# An antibody Fv against a SnoaL-like domain

The target was a SnoaL-like domain from Micrococcaceae, possibly one part of a larger protein. Its site consisted mostly of strand residues, bordered by loops and the C-terminus. All structures and effects described here came from computational prediction and may not reflect real binding.

Target sequence: MSVELPIAIQKAFDATNAGDSEAFVAAFAADGFINDWGRQLNGSAGIASWDQSDNIGKQASWEALSIETHGRGKYLVSIKTGGNGYNGVSPFVFTLAGDARDKIQSMVISAG

Starting Fv: VH: EVQLLESGGGLVQPGGSLRLSCAASGFTNEDEVESWVRQAPGKGLEWVSAINISKGAIYYADSVKGRFTISRDNSKNTLYLQMNSLRAEDTAVYYCAKSELLKMYWGQGTLVTVSS VL: DIQMTQSPSSLSASVGDRVTITCRASQSDTYFLNWYQQKPGKAPKLLIYAGFFEPSGVPSRFSGSGSGTDFTLTISSLQPEDFATYYCQQLNWGKRWTFGQGTKVEIK

In silico complex, binder last:
Amino acid sequence: MSVELPIAIQKAFDATNAGDSEAFVAAFAADGFINDWGRQLNGSAGIASWDQSDNIGKQASWEALSIETHGRGKYLVSIKTGGNGYNGVSPFVFTLAGDARDKIQSMVISAG
Amino acid sequence: EVQLLESGGGLVQPGGSLRLSCAASGFTNEDEVESWVRQAPGKGLEWVSAINISKGAIYYADSVKGRFTISRDNSKNTLYLQMNSLRAEDTAVYYCAKSELLKMYWGQGTLVTVSS
Amino acid sequence: DIQMTQSPSSLSASVGDRVTITCRASQSDTYFLNWYQQKPGKAPKLLIYAGFFEPSGVPSRFSGSGSGTDFTLTISSLQPEDFATYYCQQLNWGKRWTFGQGTKVEIK
Repeated sequence: MSVELPIAIQKAFDATNAGDSEAFVAAFAADGFINDWGRQLNGSAGIASWDQSDNIGKQASWEALSIETHGRGKYLVSIKTGGNGYNGVSPFVFTLAGDARDKIQSMVISAG
Repeated sequence: EVQLLESGGGLVQPGGSLRLSCAASGFTNEDEVESWVRQAPGKGLEWVSAINISKGAIYYADSVKGRFTISRDNSKNTLYLQMNSLRAEDTAVYYCAKSELLKMYWGQGTLVTVSS
Repeated sequence: DIQMTQSPSSLSASVGDRVTITCRASQSDTYFLNWYQQKPGKAPKLLIYAGFFEPSGVPSRFSGSGSGTDFTLTISSLQPEDFATYYCQQLNWGKRWTFGQGTKVEIK
């Protein structure tokens, strides 16, 4: 069963699954960030670094299994990650840029 | 339906040992954190120990480090807490707790009483 | 370790009142915070997870908010069944887990 994602988040999924690192980074706001298990990766450079070390650089694939929404552009997506790096299901919390909601402001990854 | 079923509580003398068990069922996410949380009579919740299955990391509260051992039998989907050198201040209801996609699920609790 | 400090430690309120309980983390990197309700003799019940998300079956009068170090549980219209103790919990993967000390809510 496919999960309907906000367009900003769908772009990150599409970029990851297509191996398009430029599109992946572009899905985030320029001052956005990823936090992966407490590792803070800020701005386009930090996001690109994570993409190489943990995502497209590991030929990751993402499958959304569920989505929960809260308020103004906060989403909890359970993502099944495949590829040559981490494989498993993890909660990803996305916060979208507030005004237009067209970019990811933050993506926070945690286990269980 | 997710379930956590604790067992192994009871009355024990100071210096004694007990092993608590927590059988889990209905969970589907293998990247999970399982923990023990205790509550002394009339007091707040106190985290005791946790295991992150996917990262292989084990953590203990300072108050139990060296005396308690958390472990897991994956074939039985069962979490354990081996409690040694028990003290009166270890008297509490012990809850098994498991997170699945950040939703925390709790067992019913099992009472451990450490008394002469 | 991240320490979680709740305020107030207790309160009394009337049915229908708006009740606010706050939880302050000692560090600003607290991204995952849960709220629990616990009634006497019962296990804690999850009210809010991952900072702001409400599980199915939790009444809509409960909401979470906050950012940085300051987080709030709000009960928009207190009901008689809301008598309980409320706890916040920080979920910092890779560090020790901590609970706030609790807030006892009594109905006048």

Residues are numbered sequentially along each chain. In the starting model, heavy Leu101 and Leu102 lay against target Pro91, and heavy Lys103 formed a salt bridge with target Glu68. Light Phe53 covered target Glu68–His70 and Lys74–Leu76, while both chains met target Trp37.

## CDR-L2 and CDR-H3 on the strands

Predicted affinity for the first candidate, light Ala50→Gly, went down. The CDR-L2 alanine had made no steady contact with the target, yet with glycine the complex could not be modelled reliably. The contacts did not explain this, although glycine may have loosened the loop carrying light Phe52 and Phe53.

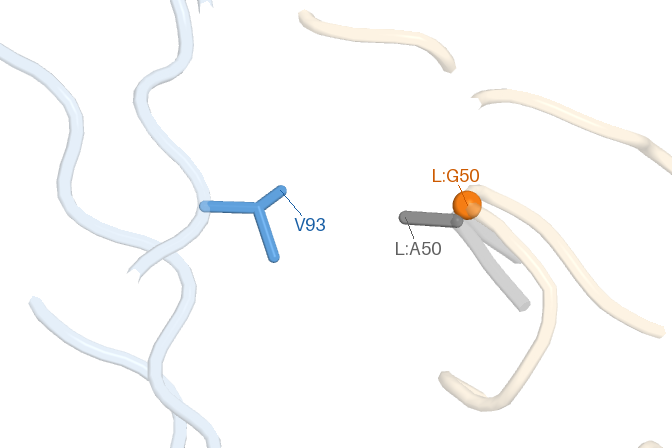
Light Ala50→Gly near target Val93, with the old side chain in gray, the new in orange and target residues in blue. Dashes in these pictures mark polar contacts in a single prediction; the discussion ignores those that don't recur across predictions.

Heavy Leu101→Arg/Leu102→Tyr with light Phe32→Tyr was predicted to be highly detrimental relative to the running best, still the starting design. The leucines had met target Pro91, and the CDR-L1 phenylalanine target Val93, Val108 and Ser110. No dependable binding arrangement emerged. These largely nonpolar patches may have been ill suited to added charge and hydroxyl groups, but no single replacement could be blamed.

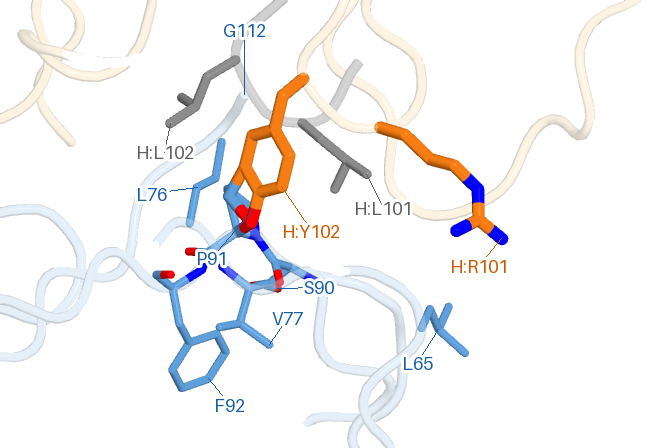
Heavy Leu101→Arg/Leu102→Tyr among target Leu76, Pro91 and Gly112.

Should the binder carry heavy Glu100→Arg/Leu101→Tyr and light Phe53→Leu/Glu54→Arg, its affinity was expected to fall sharply. Neither glutamate had held a steady contact, but heavy Leu101 and light Phe53 both rested on the strands. The candidate's placement was uncertain; losing the broad ring of Phe53, crowding the Leu101 site or reversing two charges could each have contributed.

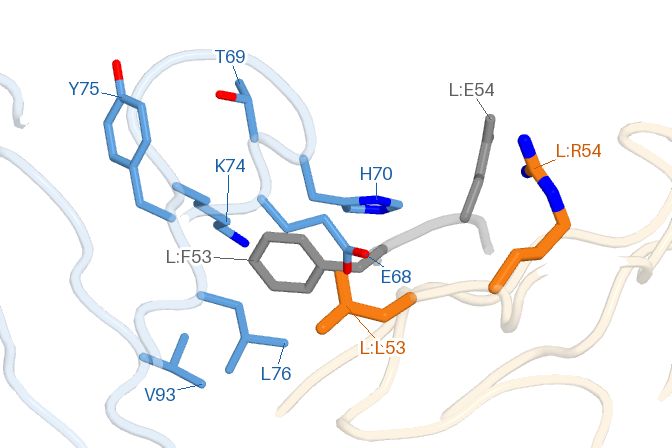
Light Phe53→Leu/Glu54→Arg beside target Glu68, His70, Lys74 and Leu76.

## The Trp37 loop and C-terminus of the target

Were the binder to take on heavy Lys55→Arg and light Phe32→Leu/Trp93→Phe/Gly94→Tyr, the predicted result was improved binding. In CDR-H2, Arg55 kept the lysine's contact with target Trp37 and also reached target Tyr86, plausibly because its flat guanidinium group suits aromatic neighbours. Light Leu32 retained target Val93 and Val108 but gave up Ser110. In CDR-L3, Phe93 stayed on target Trp37 and traded Ser110 for Ala111, while Tyr94, like the glycine, only grazed Trp37.

Heavy Leu101 meanwhile left target Pro91 and gained a main-chain hydrogen bond with target Gly112. The credit could not be divided, and all four replacements passed into the running best.

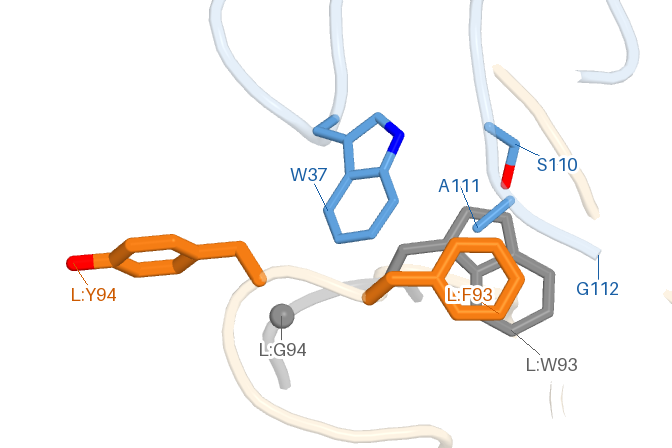
Light Trp93→Phe/Gly94→Tyr near target Trp37, Ser110 and Ala111.

Heavy Glu100→Ser favored complex formation in the prediction and was carried forward. Both CDR-H3 side chains merely brushed target Gly112, but new hydrogen bonds appeared from heavy Asp31 to the Gly112 backbone and from heavy Arg55 to target Tyr86 and Ser90. Gly112 ends the modelled chain, so removing an acid near its carboxylate may have eased repulsion.

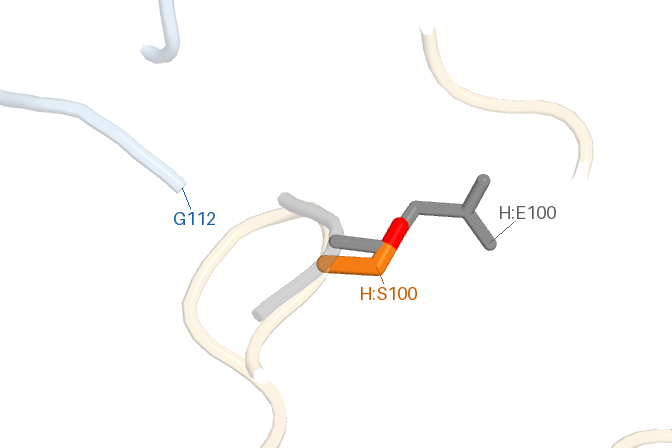
Heavy Glu100→Ser beside target Gly112.

## The light-chain loops

Predicted affinity for the light Thr30→Ala candidate stayed about the same. Neither residue at this CDR-L1 position engaged the target steadily, and the running best kept its threonine.

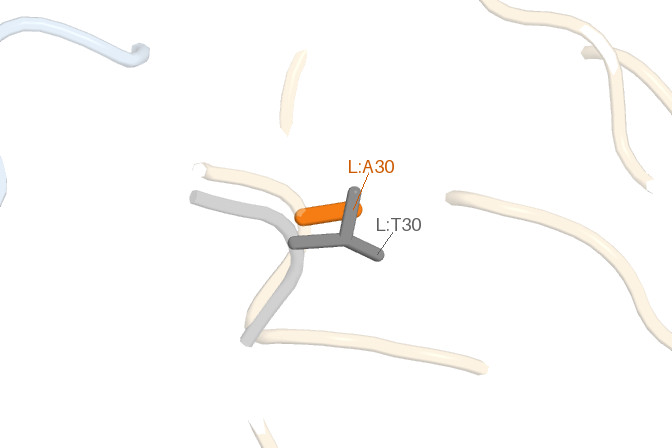
Light Thr30→Ala, with no target residue close enough to be drawn.

Heavy Asn52→Ser with light Thr30→Ala/Tyr31→Val was predicted to be beneficial relative to the running best, which it replaced. Light Tyr31 had lain against target Phe33, Asn35 and Val108 and hydrogen-bonded to Gln40. Valine kept none of these contacts, but light Ala30 now met target Phe33 and Asn35. Since the alanine alone had been neutral, its new role apparently depended on the accompanying replacements, perhaps on the room left by the tyrosine.

Heavy Ser52, like the asparagine, scarcely reached target Ala111. Nearby, heavy Ser54 formed hydrogen bonds from its backbone to target Tyr86 and from its side chain to the Ala111 backbone, and heavy Leu102 gained contact with target Gly112. The hydrogen bonds recently acquired by heavy Asp31 and Arg55 disappeared.

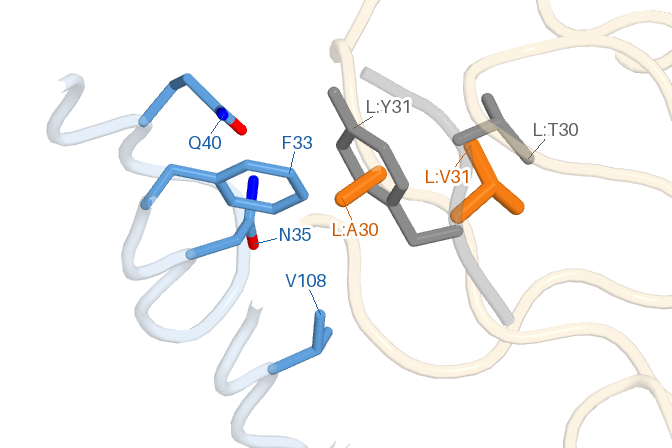
Light Thr30→Ala/Tyr31→Val facing target Phe33, Asn35, Gln40 and Val108.

Should the binder carry light Ala30→Tyr/Phe53→Trp/Leu91→Tyr/Asn92→Arg, its affinity was expected to drop steeply. All four original residues had engaged the target. In CDR-L3, Leu91 had bonded through its backbone to target Ser110, and Asn92 to target Asn35 and Gly38. Every replacement added bulk, and the lack of a credible docked structure was consistent with overcrowding.

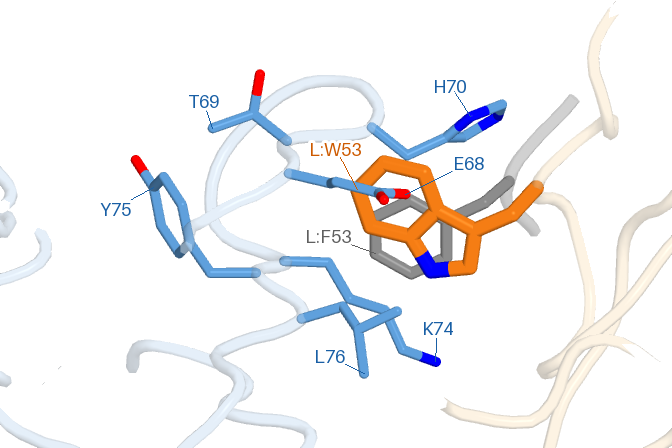
Light Phe53→Trp against target Glu68, His70, Lys74 and Leu76.

## The heavy-chain loops

Were the binder to take on heavy Ser54→His, the predicted result was weaker binding. Histidine rested on target Val89 and Gly112 but lacked the serine's hydrogen bonds to Tyr86 and Ala111. Heavy Glu30 and Asp31 also left target Val89, and heavy Val33 left Gly112. Despite some new packing elsewhere, the ring seemed a poor substitute for a small hydroxyl able to approach the target backbone.

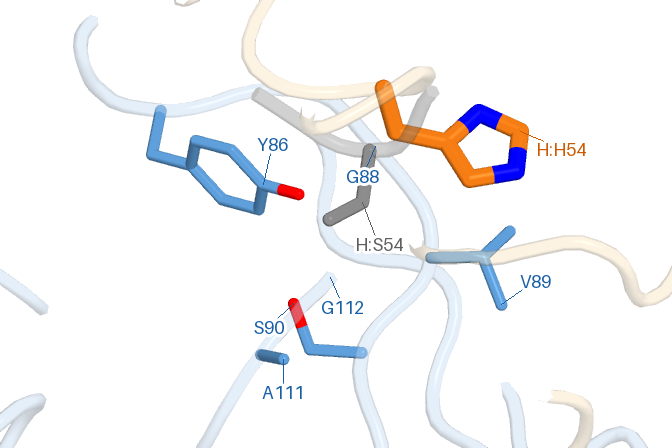
Heavy Ser54→His among target Tyr86, Val89, Ala111 and Gly112.

Heavy Glu30→Ala/Tyr59→Arg/Leu102→Val with light Tyr49→Phe strongly disfavored complex formation in the model. Heavy Ala30 lost target Val89, heavy Arg59 lost target Trp37, and heavy Val102 moved from target Pro91 and Gly112 to Leu76. In the light framework, Phe49 lacked the hydroxyl that had bonded to target Glu68, and lay against target Leu76, Pro91 and Ser110. The whole Fv shifted, so these changes could not be read independently.

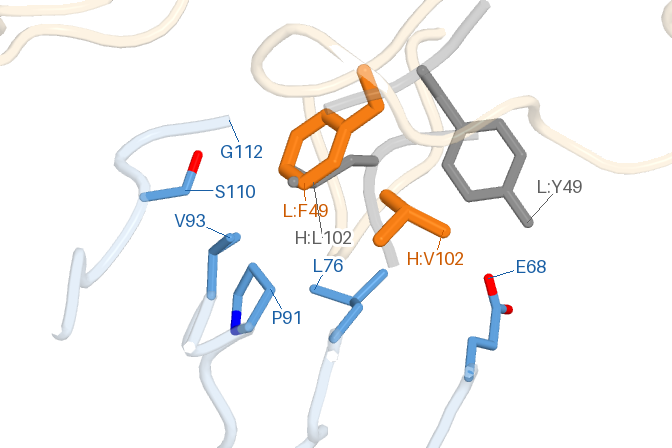
Light Tyr49→Phe and heavy Leu102→Val near target Glu68, Leu76 and Pro91.

Predicted affinity for the heavy Leu102→Lys candidate went down markedly. Lysine abandoned target Pro91 and Gly112 for Leu76 and a salt bridge with Glu68. The Fv was displaced, and the bond between heavy Ser54 and target Tyr86 broke. The new ion pair apparently could not compensate for the leucine's nonpolar fit and the original alignment.

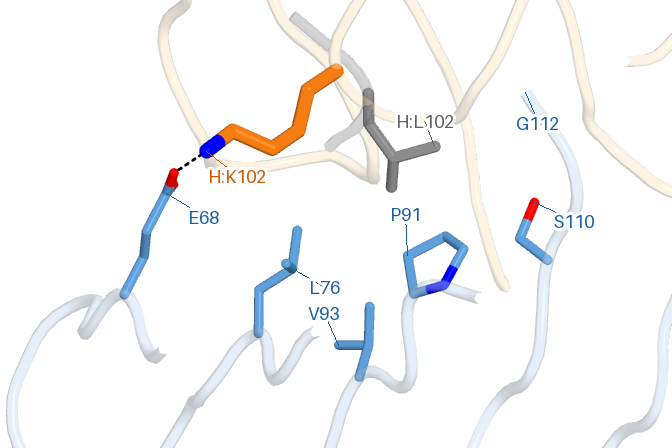
Heavy Leu102→Lys near target Glu68, Leu76, Pro91 and Gly112.

## CDR-L3 and CDR-H2 along the terminal strand

Heavy Tyr59→Arg with light Ala30→Glu/Leu91→Ile was predicted to be severely detrimental relative to the running best. Heavy Arg59 again failed to hold target Trp37, and light Glu30 kept target Phe33 but not Asn35. Light Ile91 lost the backbone bond to target Ser110, perhaps because branching close to the main chain altered the loop. Both heavy Ser54 hydrogen bonds also vanished, and new packing elsewhere did not make up the deficit.

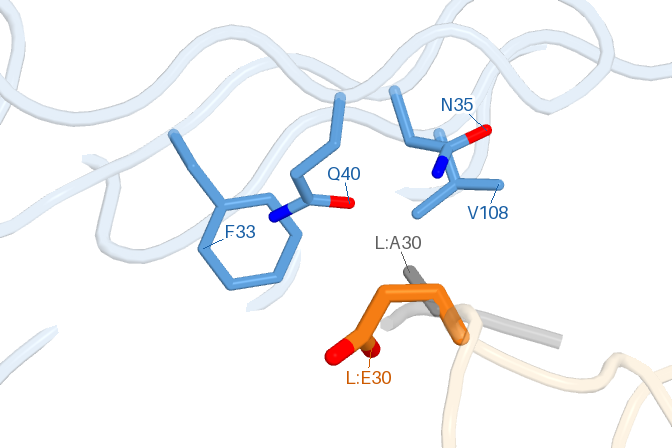
Light Ala30→Glu facing target Phe33, Asn35, Gln40 and Val108.

Should the binder carry heavy Ser54→Glu/Ser99→Val and light Tyr49→Lys/Leu91→Glu, its affinity was expected to fall substantially. Heavy Ser99 had only skimmed target Gly112, but heavy Ser54, light Tyr49 and light Leu91 had bonded to target Tyr86, Glu68 and Ser110, respectively. No trustworthy complex was obtained, possibly because charges at these closely fitted positions were costly to bury.

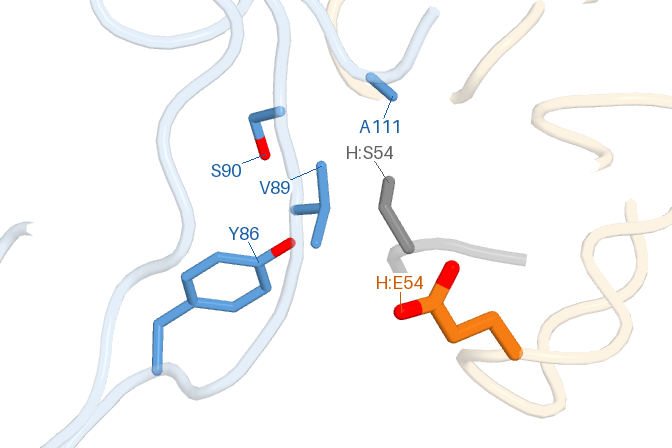
Heavy Ser54→Glu, laid onto the earlier design's pose, near target Tyr86, Val89 and Ala111.

Were the binder to take on heavy Ser52→Gly/Leu102→Ile and light Leu91→Asp/Phe93→Asn, the predicted result was a large loss of binding. Heavy Ser52 and light Phe93 had been marginal contacts, whereas heavy Leu102 sat on target Pro91 and light Leu91 adjoined target Ser110. The model left the candidate's position unresolved. Reshaping one leucine and charging the other were plausible causes, though neither was isolated.

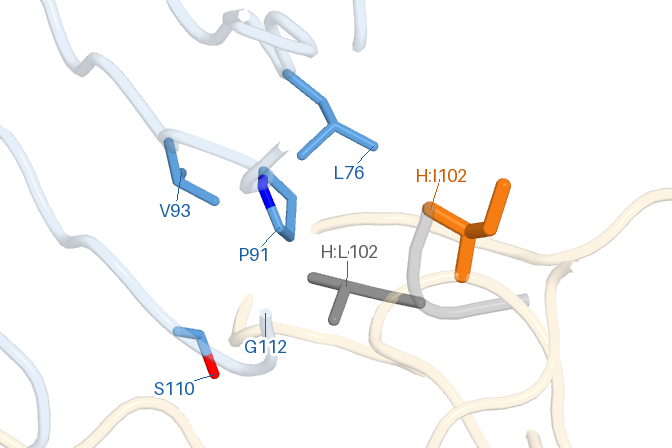
Heavy Leu102→Ile among target Leu76, Pro91 and Gly112.

Light Asn92→Gln disfavored complex formation in the prediction. Glutamine kept the hydrogen bond to target Asn35 and added one to the Ile109 backbone, but lost the main-chain bond with Gly38 and the contact with Ser110. Light Trp97 also left target Trp37, and heavy Ser54 lost its bond to target Ala111. The extra methylene probably nudged CDR-L3 out of place.

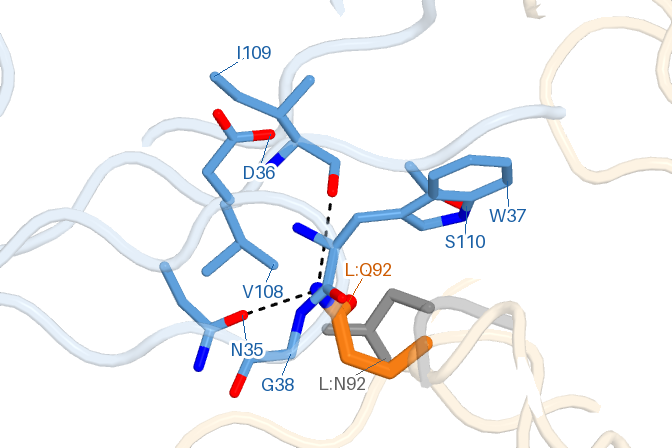
Light Asn92→Gln near target Asn35, Gly38, Ile109 and Ser110.

## The assembled interface

The best design overall combined heavy Asn52→Ser/Lys55→Arg/Glu100→Ser with light Thr30→Ala/Tyr31→Val/Phe32→Leu/Trp93→Phe/Gly94→Tyr. Its interface was modelled with confidence, and it was predicted to bind far better than the starting Fv.

Final Fv: VH: EVQLLESGGGLVQPGGSLRLSCAASGFTNEDEVESWVRQAPGKGLEWVSAISISRGAIYYADSVKGRFTISRDNSKNTLYLQMNSLRAEDTAVYYCAKSSLLKMYWGQGTLVTVSS VL: DIQMTQSPSSLSASVGDRVTITCRASQSDAVLLNWYQQKPGKAPKLLIYAGFFEPSGVPSRFSGSGSGTDFTLTISSLQPEDFATYYCQQLNFYKRWTFGQGTKVEIK

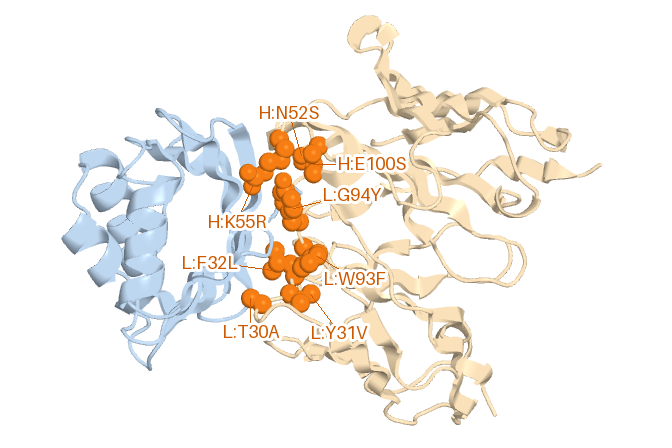
The final complex, with the target in pale blue, the binder in pale orange and side chains that differ from the start as orange spheres.

The predictions favored nonpolar cover across the target's strands: heavy Leu101 and Leu102 around Pro91, light Leu32 on Val93 and Val108, and aromatic light Phe52 and Phe53 around His70 and Lys74. Target Glu68 was served by heavy Lys103 and the hydroxyl of light Tyr49, and target Trp37 by the flat groups of heavy Arg55, heavy Tyr59 and light Trp97. Several of these were never varied alone, so their individual importance remained an inference.

At the edges, the predictions favored short polar residues: serine at heavy 54 for hydrogen bonding, serine rather than glutamate at heavy 100, and asparagine at light 92. Alanine at light 30 fitted in combination with valine at light 31 and serine at heavy 52.

Single replacements argued against lysine at heavy 102, histidine at heavy 54, glutamine at light 92 and glycine at light 50. Replacing light Leu91, light Phe53 or heavy Tyr59 also accompanied large predicted losses, though only in combinations. Overall, the predictions favored preserving the fit of the loops over gaining a new contact that disturbed it.